A phenylalanine on a target strand, met by three side chains from one binder helix, was the landmark of this site. The target was a DUF4262 domain-containing protein from Croceicoccus marinus, and its partner was a 76-residue minibinder. No binding measurements enter this account; every structure and effect was predicted.

Target sequence: MPTALEFEDSDLDPREREFLTEIRKYGWFNTRVFDPDQIEPDFSYSTGIFESVGFPEIIVFSLPKQVSHDILWDIYRDLADGKSFASRTKIPGILGNHDAVLMPVAKSKYGEHLGWSQRFYRGDDFPCLQLIWPDREGLFPWEAYFDQSFVDDQPDLSGIGWGNLKIE

Starting binder: MAFRFRNTLSDEEVLRRYREHLARWRGELARVAALAPELARPRRRPADDQPTLVPRIDPNAKTPADRFRLAVDVPR

Predicted complex (target, then binder):
């Protein structure tokens, strides 16, 4: 797949060069995004996982920057070791004390969320999953009795609504 | 083109705003921060961790193209 790794240095600004240098060195890059007006939740997302190991890129909302980075690194290391993770189901092994769910991100959401990944893949031709974390009781936003104090922390990026997806 | 770059903040200003944001976040999102240690696995990362890109946010141009040009700053 063609990526920004094919660009000549003369076509890149210093930030793009640094970004690509890190991807060449580590296989992926973690981007943190914040809204200084606090209208939208903070998030982190990956670039390079799909190129490096063939797994979708990952976006995760609201967790502290370092926690999100650690989780994404653990996922990347596990993938590089030959592990795999299912989507649309509760899976152990990604988070410490709880299951996680990896949910498809609709292409219509890429433009607002995945700008560096769009640059790297030179368009939208890459898959992305949202890592969804549960409340303290292990419940997810689409489940009854989910702790409503967390409801606004994780936007639904599926495009059709998590309630309209089959999740197991 | 629907996406336009309108304003560029310096790296220092992005970091300043991010630090202010984190100060507000600590007080406003404490419930998420308290949950976060329970979500992380109990193993340590390798010593050669990569930096995290902190995008510059233009308050007046919230398009993906504007976010794409954000500076990389890793808190030390």
């Amino acid at each position: 797949m063609p990526t920004a790794l094919e660009f000549e240095d003369s076509d890149l600004d210093p930030r793009e060069r640094e970004f690509l240098t890190e991807i060449r060195k580590y296989g992926w890059f973690n981007t943190r995004v914040f809204d200084p007006d606090q209208i939208e939740p903070d998030f982190s997302y990956s670039t390079g996982i799909f190129e490096s190991v063939g797994f979708p890129e990952i976006i995760v909302f609201s967790l502290p920057k370092q926690v999100s980075h650690d989780i994404l690194w653990d996922i990347y290391r596990d993938l590089a070791d030959g592990k795999s993770f299912a989507s649309r189901t509760k899976i152990p092994g990604i988070l410490g004390n709880h299951d996680a769910v990896l949910m498809p991100v609709a292409k219509s959401k890429y433009g607002e969320h995945l700008g560096w990944s769009q640059r790297f893949y030179r368009g939208d031709d890459f898959p992305c999953l949202q890592l969804i974390w549960p409340d303290r009781e292990g419940l997810f936003p689409w489940e009854a009795y989910f702790d409503q104090s967390f409801v606004d922390d994780q936007p639904d990026l599926s495009g059709i609504g998590w309630g309209n997806l089959k999740i197991e | 083109m629907a996406f336009r770059f309108r304003n560029t903040l310096s790296d220092e200003e992005v970091l300043r705003r991010y630090r202010e944001h984190l100060a507000r976040w600590r007080g406003e999102l404490a419930r998420v921060a308290a949950l976060a240690p329970e979500l992380a696995r109990p193993r340590r990362r390798p010593a050669d961790d990569q930096p995290t890109l902190v995008p510059r946010i233009d308050p007046n141009a919230k398009t993906p193209a504007d976010r794409f040009r954000l500076a990389v700053d890793v808190p030390r």

That phenylalanine was target Phe34, and its neighbours were binder Val14, Tyr18 and His21. Each mutant was compared with the parent sequence, meaning the best design up to that point.

## Mutant 1: positions 18 and 36

With Y18L+A36L, predicted affinity diminished versus the parent sequence, which was kept. In the binder's first helix, Tyr18 had rested against target Phe34 and Lys65, and Ala36 against target Pro64 and Val67. Leucine may have been too short at one site or too bulky at the other, but the mutant could not be placed reliably.

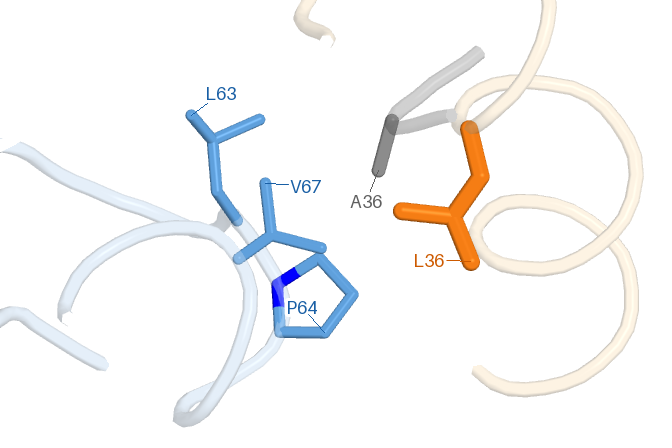
A36L beside target Leu63, Pro64 and Val67, with the old side chain gray, the new one orange and target residues blue. Dashes in these pictures mark polar contacts in a single prediction; the text follows the consensus of the predictions, so the two can differ.

## Mutant 2: positions 31 and 55

R31F+P55D appeared detrimental to predicted binding and was dropped. Binder Arg31, in the first helix, had hydrogen-bonded to the backbone of target Ser149 and paired with target Asp153, and a phenylalanine side chain can do neither. Binder Pro55, in the first strand, had no consistent contact. With the mutant's position uncertain, either mutation could have been responsible.

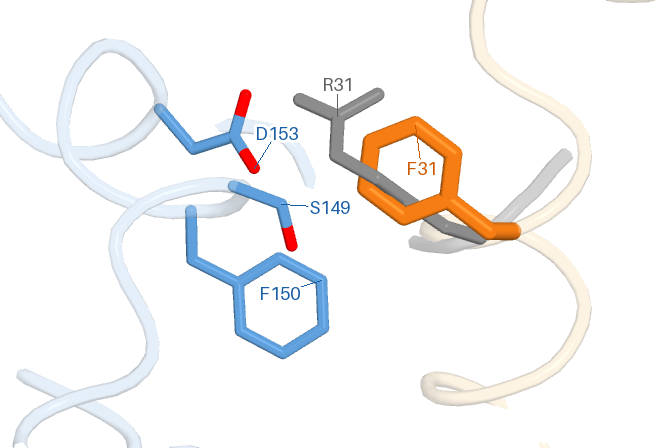
R31F with target Ser149, Phe150 and Asp153.

## Mutant 3: positions 48 and 73

Modelling D48P+D73I suggested better binding, and both mutations entered the parent sequence. In a binder loop, Asp48 had only grazed target Tyr26, whereas Pro48 lay against both Tyr26 and Trp73. On the binder's second strand, Ile73 reached target Phe29, where aspartate had found no lasting partner. Nonpolar side chains probably suited these aromatic surfaces better than carboxylates, which are costly to take out of water. Nearby, the backbone of binder Pro46 gained a hydrogen bond to target Arg77.

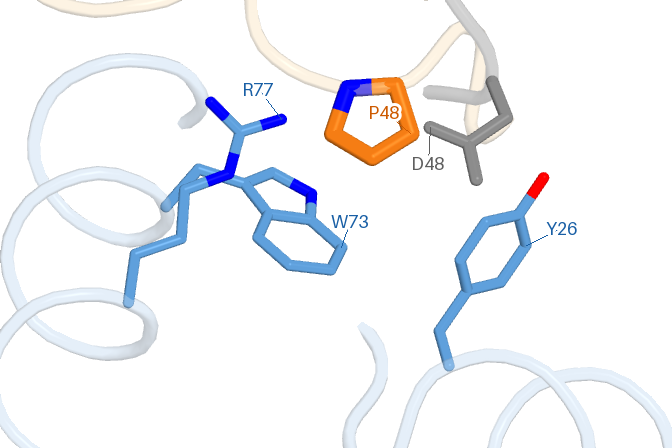
D48P with target Tyr26, Trp73 and Arg77.

## Mutant 4: positions 24 and 53

For R24K+L53F, the prediction was weakened binding, so the parent sequence stood. Leu53, on the binder's first strand, had nestled among target Arg15, Phe19, Phe29 and Trp116, while binder Arg24 had hydrogen-bonded to the backbone of target Pro36. A rigid ring may have crowded the hydrophobic patch, or lysine may have missed the bond; no dependable structure settled the question.

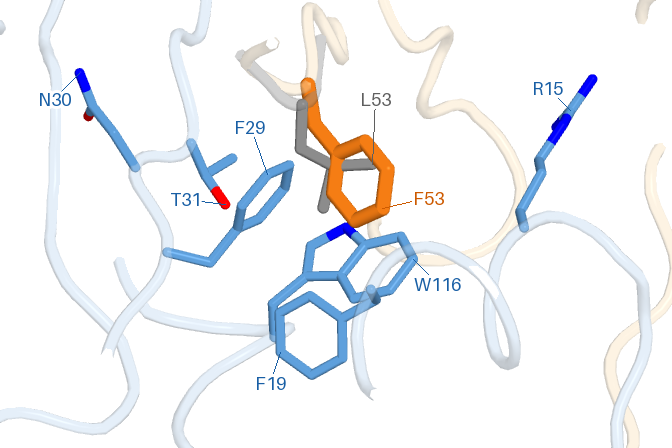
L53F among target Arg15, Phe19, Phe29 and Trp116.

## Mutant 5: positions 38 and 64

E38D+P64G, when placed in the parent sequence, left computed binding about where it was and was not adopted. The shorter Asp38, late in the binder's first helix, lost the salt bridge to target Arg136 but hydrogen-bonded to target Asn97, perhaps in compensation. Neither proline nor glycine at binder position 64 touched the target consistently.

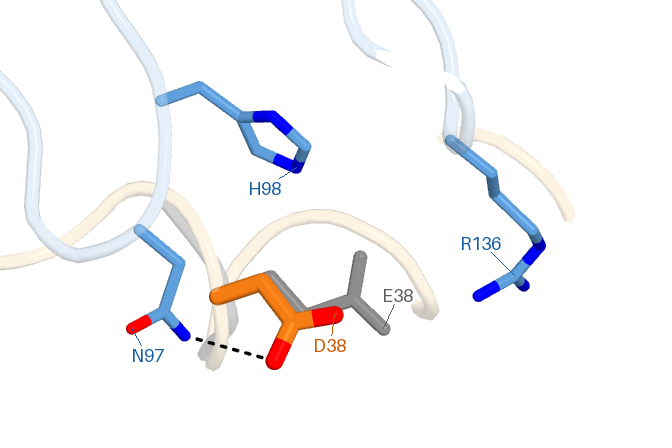
E38D with target Asn97, His98 and Arg136.

## Mutant 6: positions 17 and 73

The model suggested that R17W+I73N left affinity lower than before, and the pair was discarded. Binder Arg17 had only brushed target Phe34, while binder Ile73 had leaned on target Phe29. A polar residue at 73 plausibly gave up that nonpolar contact, although the complex was too uncertain to exclude a cost from the bulky tryptophan.

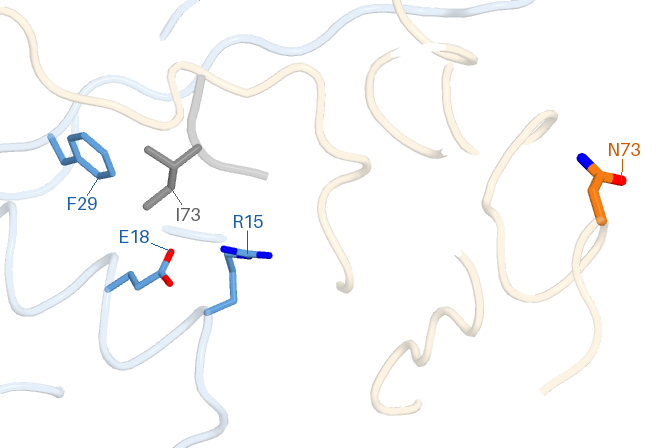
I73N, laid onto the earlier design's pose, with target Arg15, Glu18 and Phe29.

## Mutant 7: positions 29 and 56

With L29K+R56A, predicted affinity improved, and the mutant became the parent sequence. Neither original residue had held a steady contact. Ala56, in a binder loop, now sat against target Phe34, while Lys29 in the first helix just reached target Pro41 and Ser62. A methyl group may have fitted beside the ring more easily than a long charged chain, though the two mutations were not tested apart.

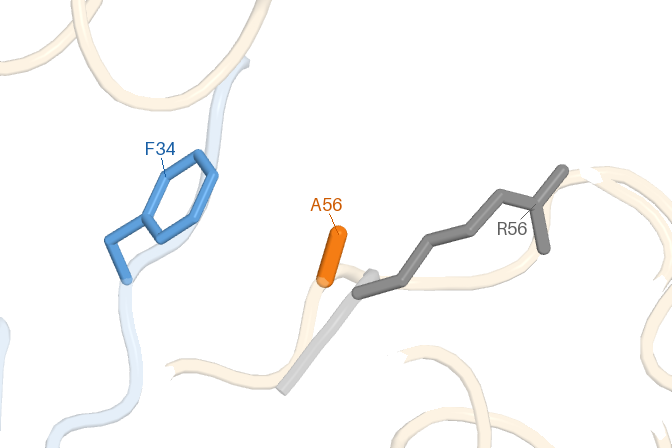
R56A beside target Phe34.

## Mutant 8: positions 5 and 54

F5Q+V54G appeared severely detrimental to modelled binding and was rejected. Phe5, in the binder's opening loop, had contacted target Glu16, Trp116 and Arg119, and binder Val54 had lain against target Phe34. Both nonpolar side chains were gone, and glycine may also have loosened the first strand, since it favors strands much less than valine does. No trustworthy arrangement of the complex emerged.

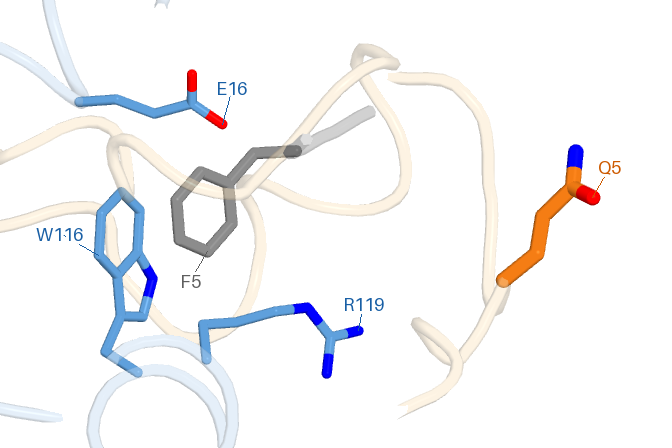
F5Q, superimposed on the earlier design's pose, with target Glu16, Trp116 and Arg119.

## Mutant 9: positions 25 and 73

Modelling W25R+I73P suggested poorer binding, leaving the parent sequence in place. Binder Arg25 hydrogen-bonded to the backbone of target Gln38, where tryptophan had made only glancing contact. However, binder Pro73 lost isoleucine's hold on target Phe29 and scarcely met Glu18, and the salt bridge from binder Asp11 to target Arg15 disappeared. Proline, lacking a backbone NH, may also have disturbed the second strand.

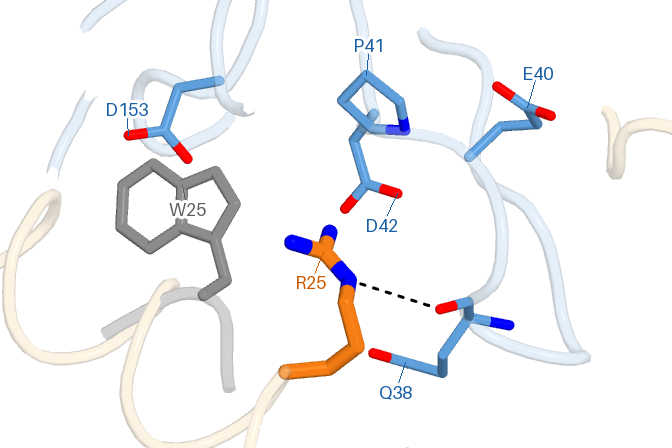
W25R, with the old binder laid onto the new pose, near target Gln38, Asp42 and Asp153.

## Mutant 10: positions 2 and 7

For A2P+N7Q, the prediction was greatly improved binding, and both were carried forward. In the binder's opening loop, Gln7 lay along target Arg15 and hydrogen-bonded to it, whereas asparagine, one methylene shorter, had hardly reached it. Binder Pro2 stayed peripheral but may have stiffened the loop. Main-chain bonding also appeared between binder Pro55 and target Phe34, so the gain need not have been purely local.

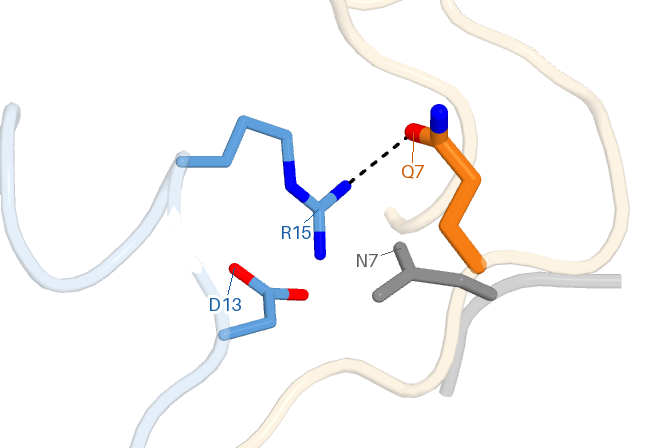
N7Q with target Asp13 and Arg15.

## Mutant 11: positions 31 and 53

R31N+L53W, when placed in the parent sequence, shifted predicted binding unfavorably and was set aside. Binder Asn31 still engaged target Ser149 and Phe150. Binder Trp53, however, merely skimmed target Arg32, whereas leucine had fitted against target Phe19, Phe29, Thr31 and Trp116 and paired its backbone with Asn30 and Arg32. Together with the L53F mutant, this suggested too little room for an aromatic side chain.

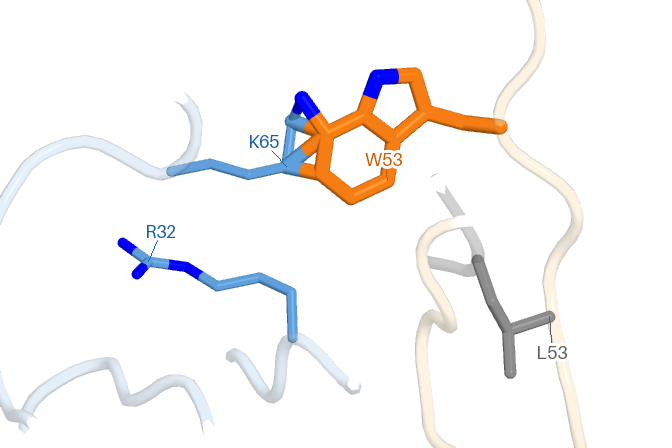
L53W, with the old binder laid onto the new pose, near target Arg32 and Lys65.

## Mutant 12: positions 5 and 33

The model suggested that F5N+A33L left affinity higher than before, and this became the parent sequence. In the binder's first helix, Leu33 settled onto target Pro64, which alanine had hardly touched, and binder Trp25 gained contact with target Leu63. Binder Asn5 kept only faint contacts around target Trp116 and Arg119, so the added helix packing was the likelier benefit. Because Phe5 was dispensable here, suspicion for the loss in mutant 8 moved toward V54G.

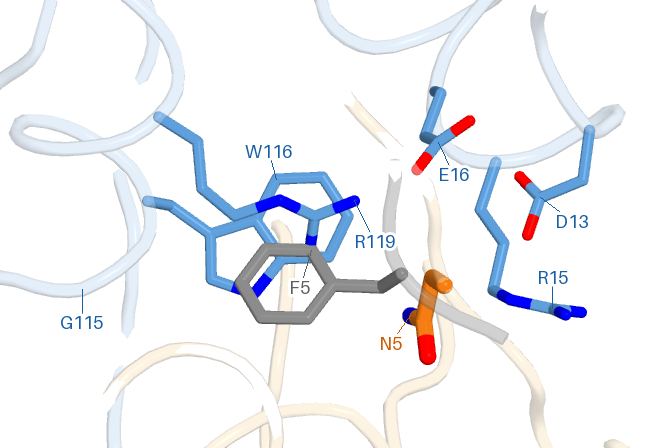
F5N with target Arg15, Glu16, Trp116 and Arg119.

## Mutant 13: positions 3 and 59

With F3Y+P59D, computed affinity diminished, and neither loop mutation was kept. Binder Phe3 had been surrounded by target Phe7, Leu12, Glu16, Phe19, Trp116 and Arg119, yet Tyr3 held no stable contact. Its hydroxyl was probably hard to bury in this largely nonpolar pocket. Binder Asp59 added a second possible penalty by placing negative charge near target Asp37.

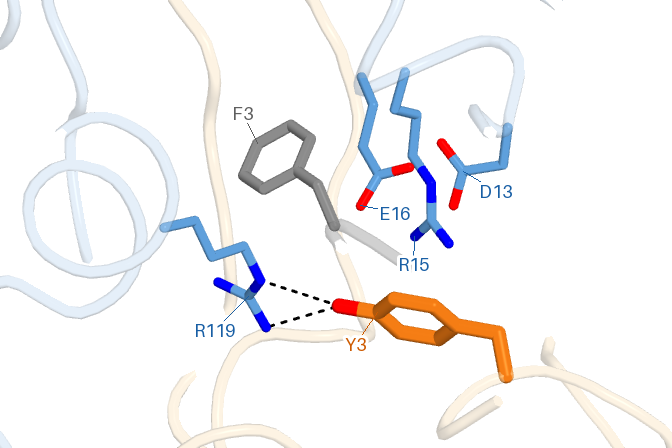
F3Y, with the old binder laid onto the new pose, near target Asp13, Arg15, Glu16 and Arg119.

## Mutant 14: positions 7 and 45

Q7N+R45M appeared detrimental to predicted binding, and the parent sequence was retained. Shortening binder Gln7 removed its contact with target Arg15. Met45, in a binder loop, kept the backbone hydrogen bond to target Arg77 and avoided the like-charge pairing, but lost arginine's packing there and its salt bridge to target Asp81. Either mutation could have contributed.

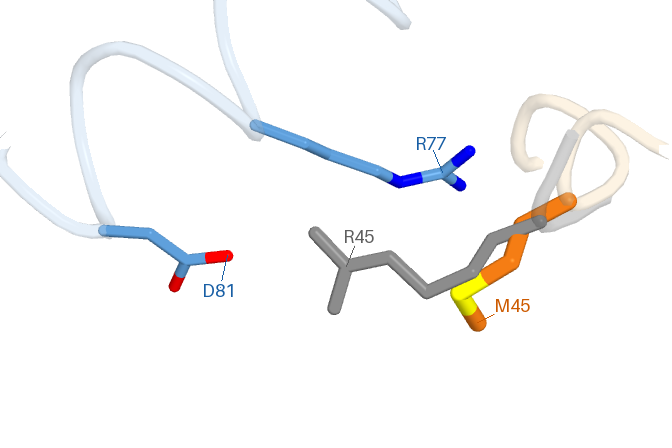
R45M with target Arg77 and Asp81.

## Mutant 15: positions 4 and 68

Modelling R4I+F68H suggested essentially unchanged binding, and the pair was not taken up. Binder residue 4 bonded to target Glu16 through its backbone, which isoleucine preserved. In the binder's second helix, His68 kept phenylalanine's contacts with target Val33, His113 and Trp116 while losing Glu112 and Gly115. A smaller ring seemed adequate there.

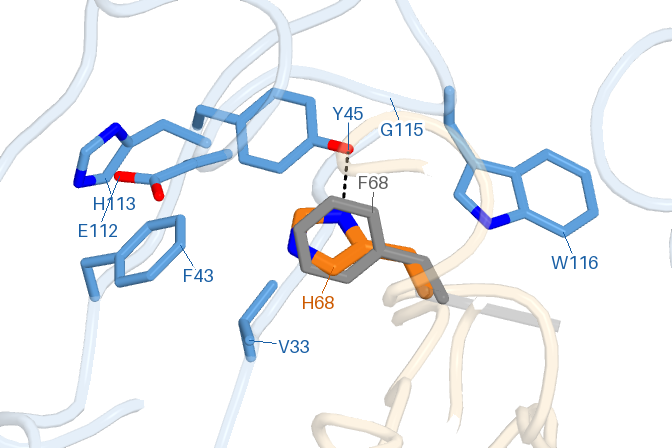
F68H with target Val33, Glu112, His113, Gly115 and Trp116.

## The resulting binder

The best design was mutant 12, predicted to bind far better than the start. It carried A2P+F5N+N7Q+L29K+A33L+D48P+R56A+D73I.

Final binder: MPFRNRQTLSDEEVLRRYREHLARWRGEKARVLALAPELARPRRRPAPDQPTLVPAIDPNAKTPADRFRLAVIVPR

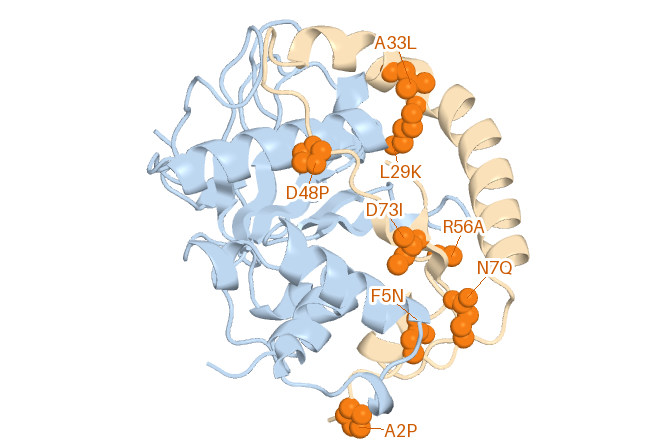
The whole final complex, with the target pale blue, the binder pale orange and side chains that differ from the start as orange spheres.

## What the target wanted

Mutations always came in pairs, so preferences at single positions remained inferences. The predictions favored closely fitted nonpolar groups on the target's aromatic surfaces: binder Phe3 and Leu53 against target Phe19 and Trp116, binder Pro48 against target Tyr26 and Trp73, and binder Val54 and Ala56 against target Phe34. They also favored isoleucine at binder position 73, although its contact with target Phe29 did not persist. Along the binder's first helix, Val32, Leu33, Leu35 and Leu39 covered the patch formed by target Leu63, Pro64, Trp133 and Phe150.

Among polar contacts, the predictions favored binder Gln7 and Asp11 at target Arg15, binder Arg45 opposite target Asp81, and intact backbone pairing along the first strand. The mutants they disfavored included those with an aromatic residue at binder position 53, a hydroxyl on the ring at 3, glycine at 54, asparagine or proline at 73, or an acid beside target Asp37.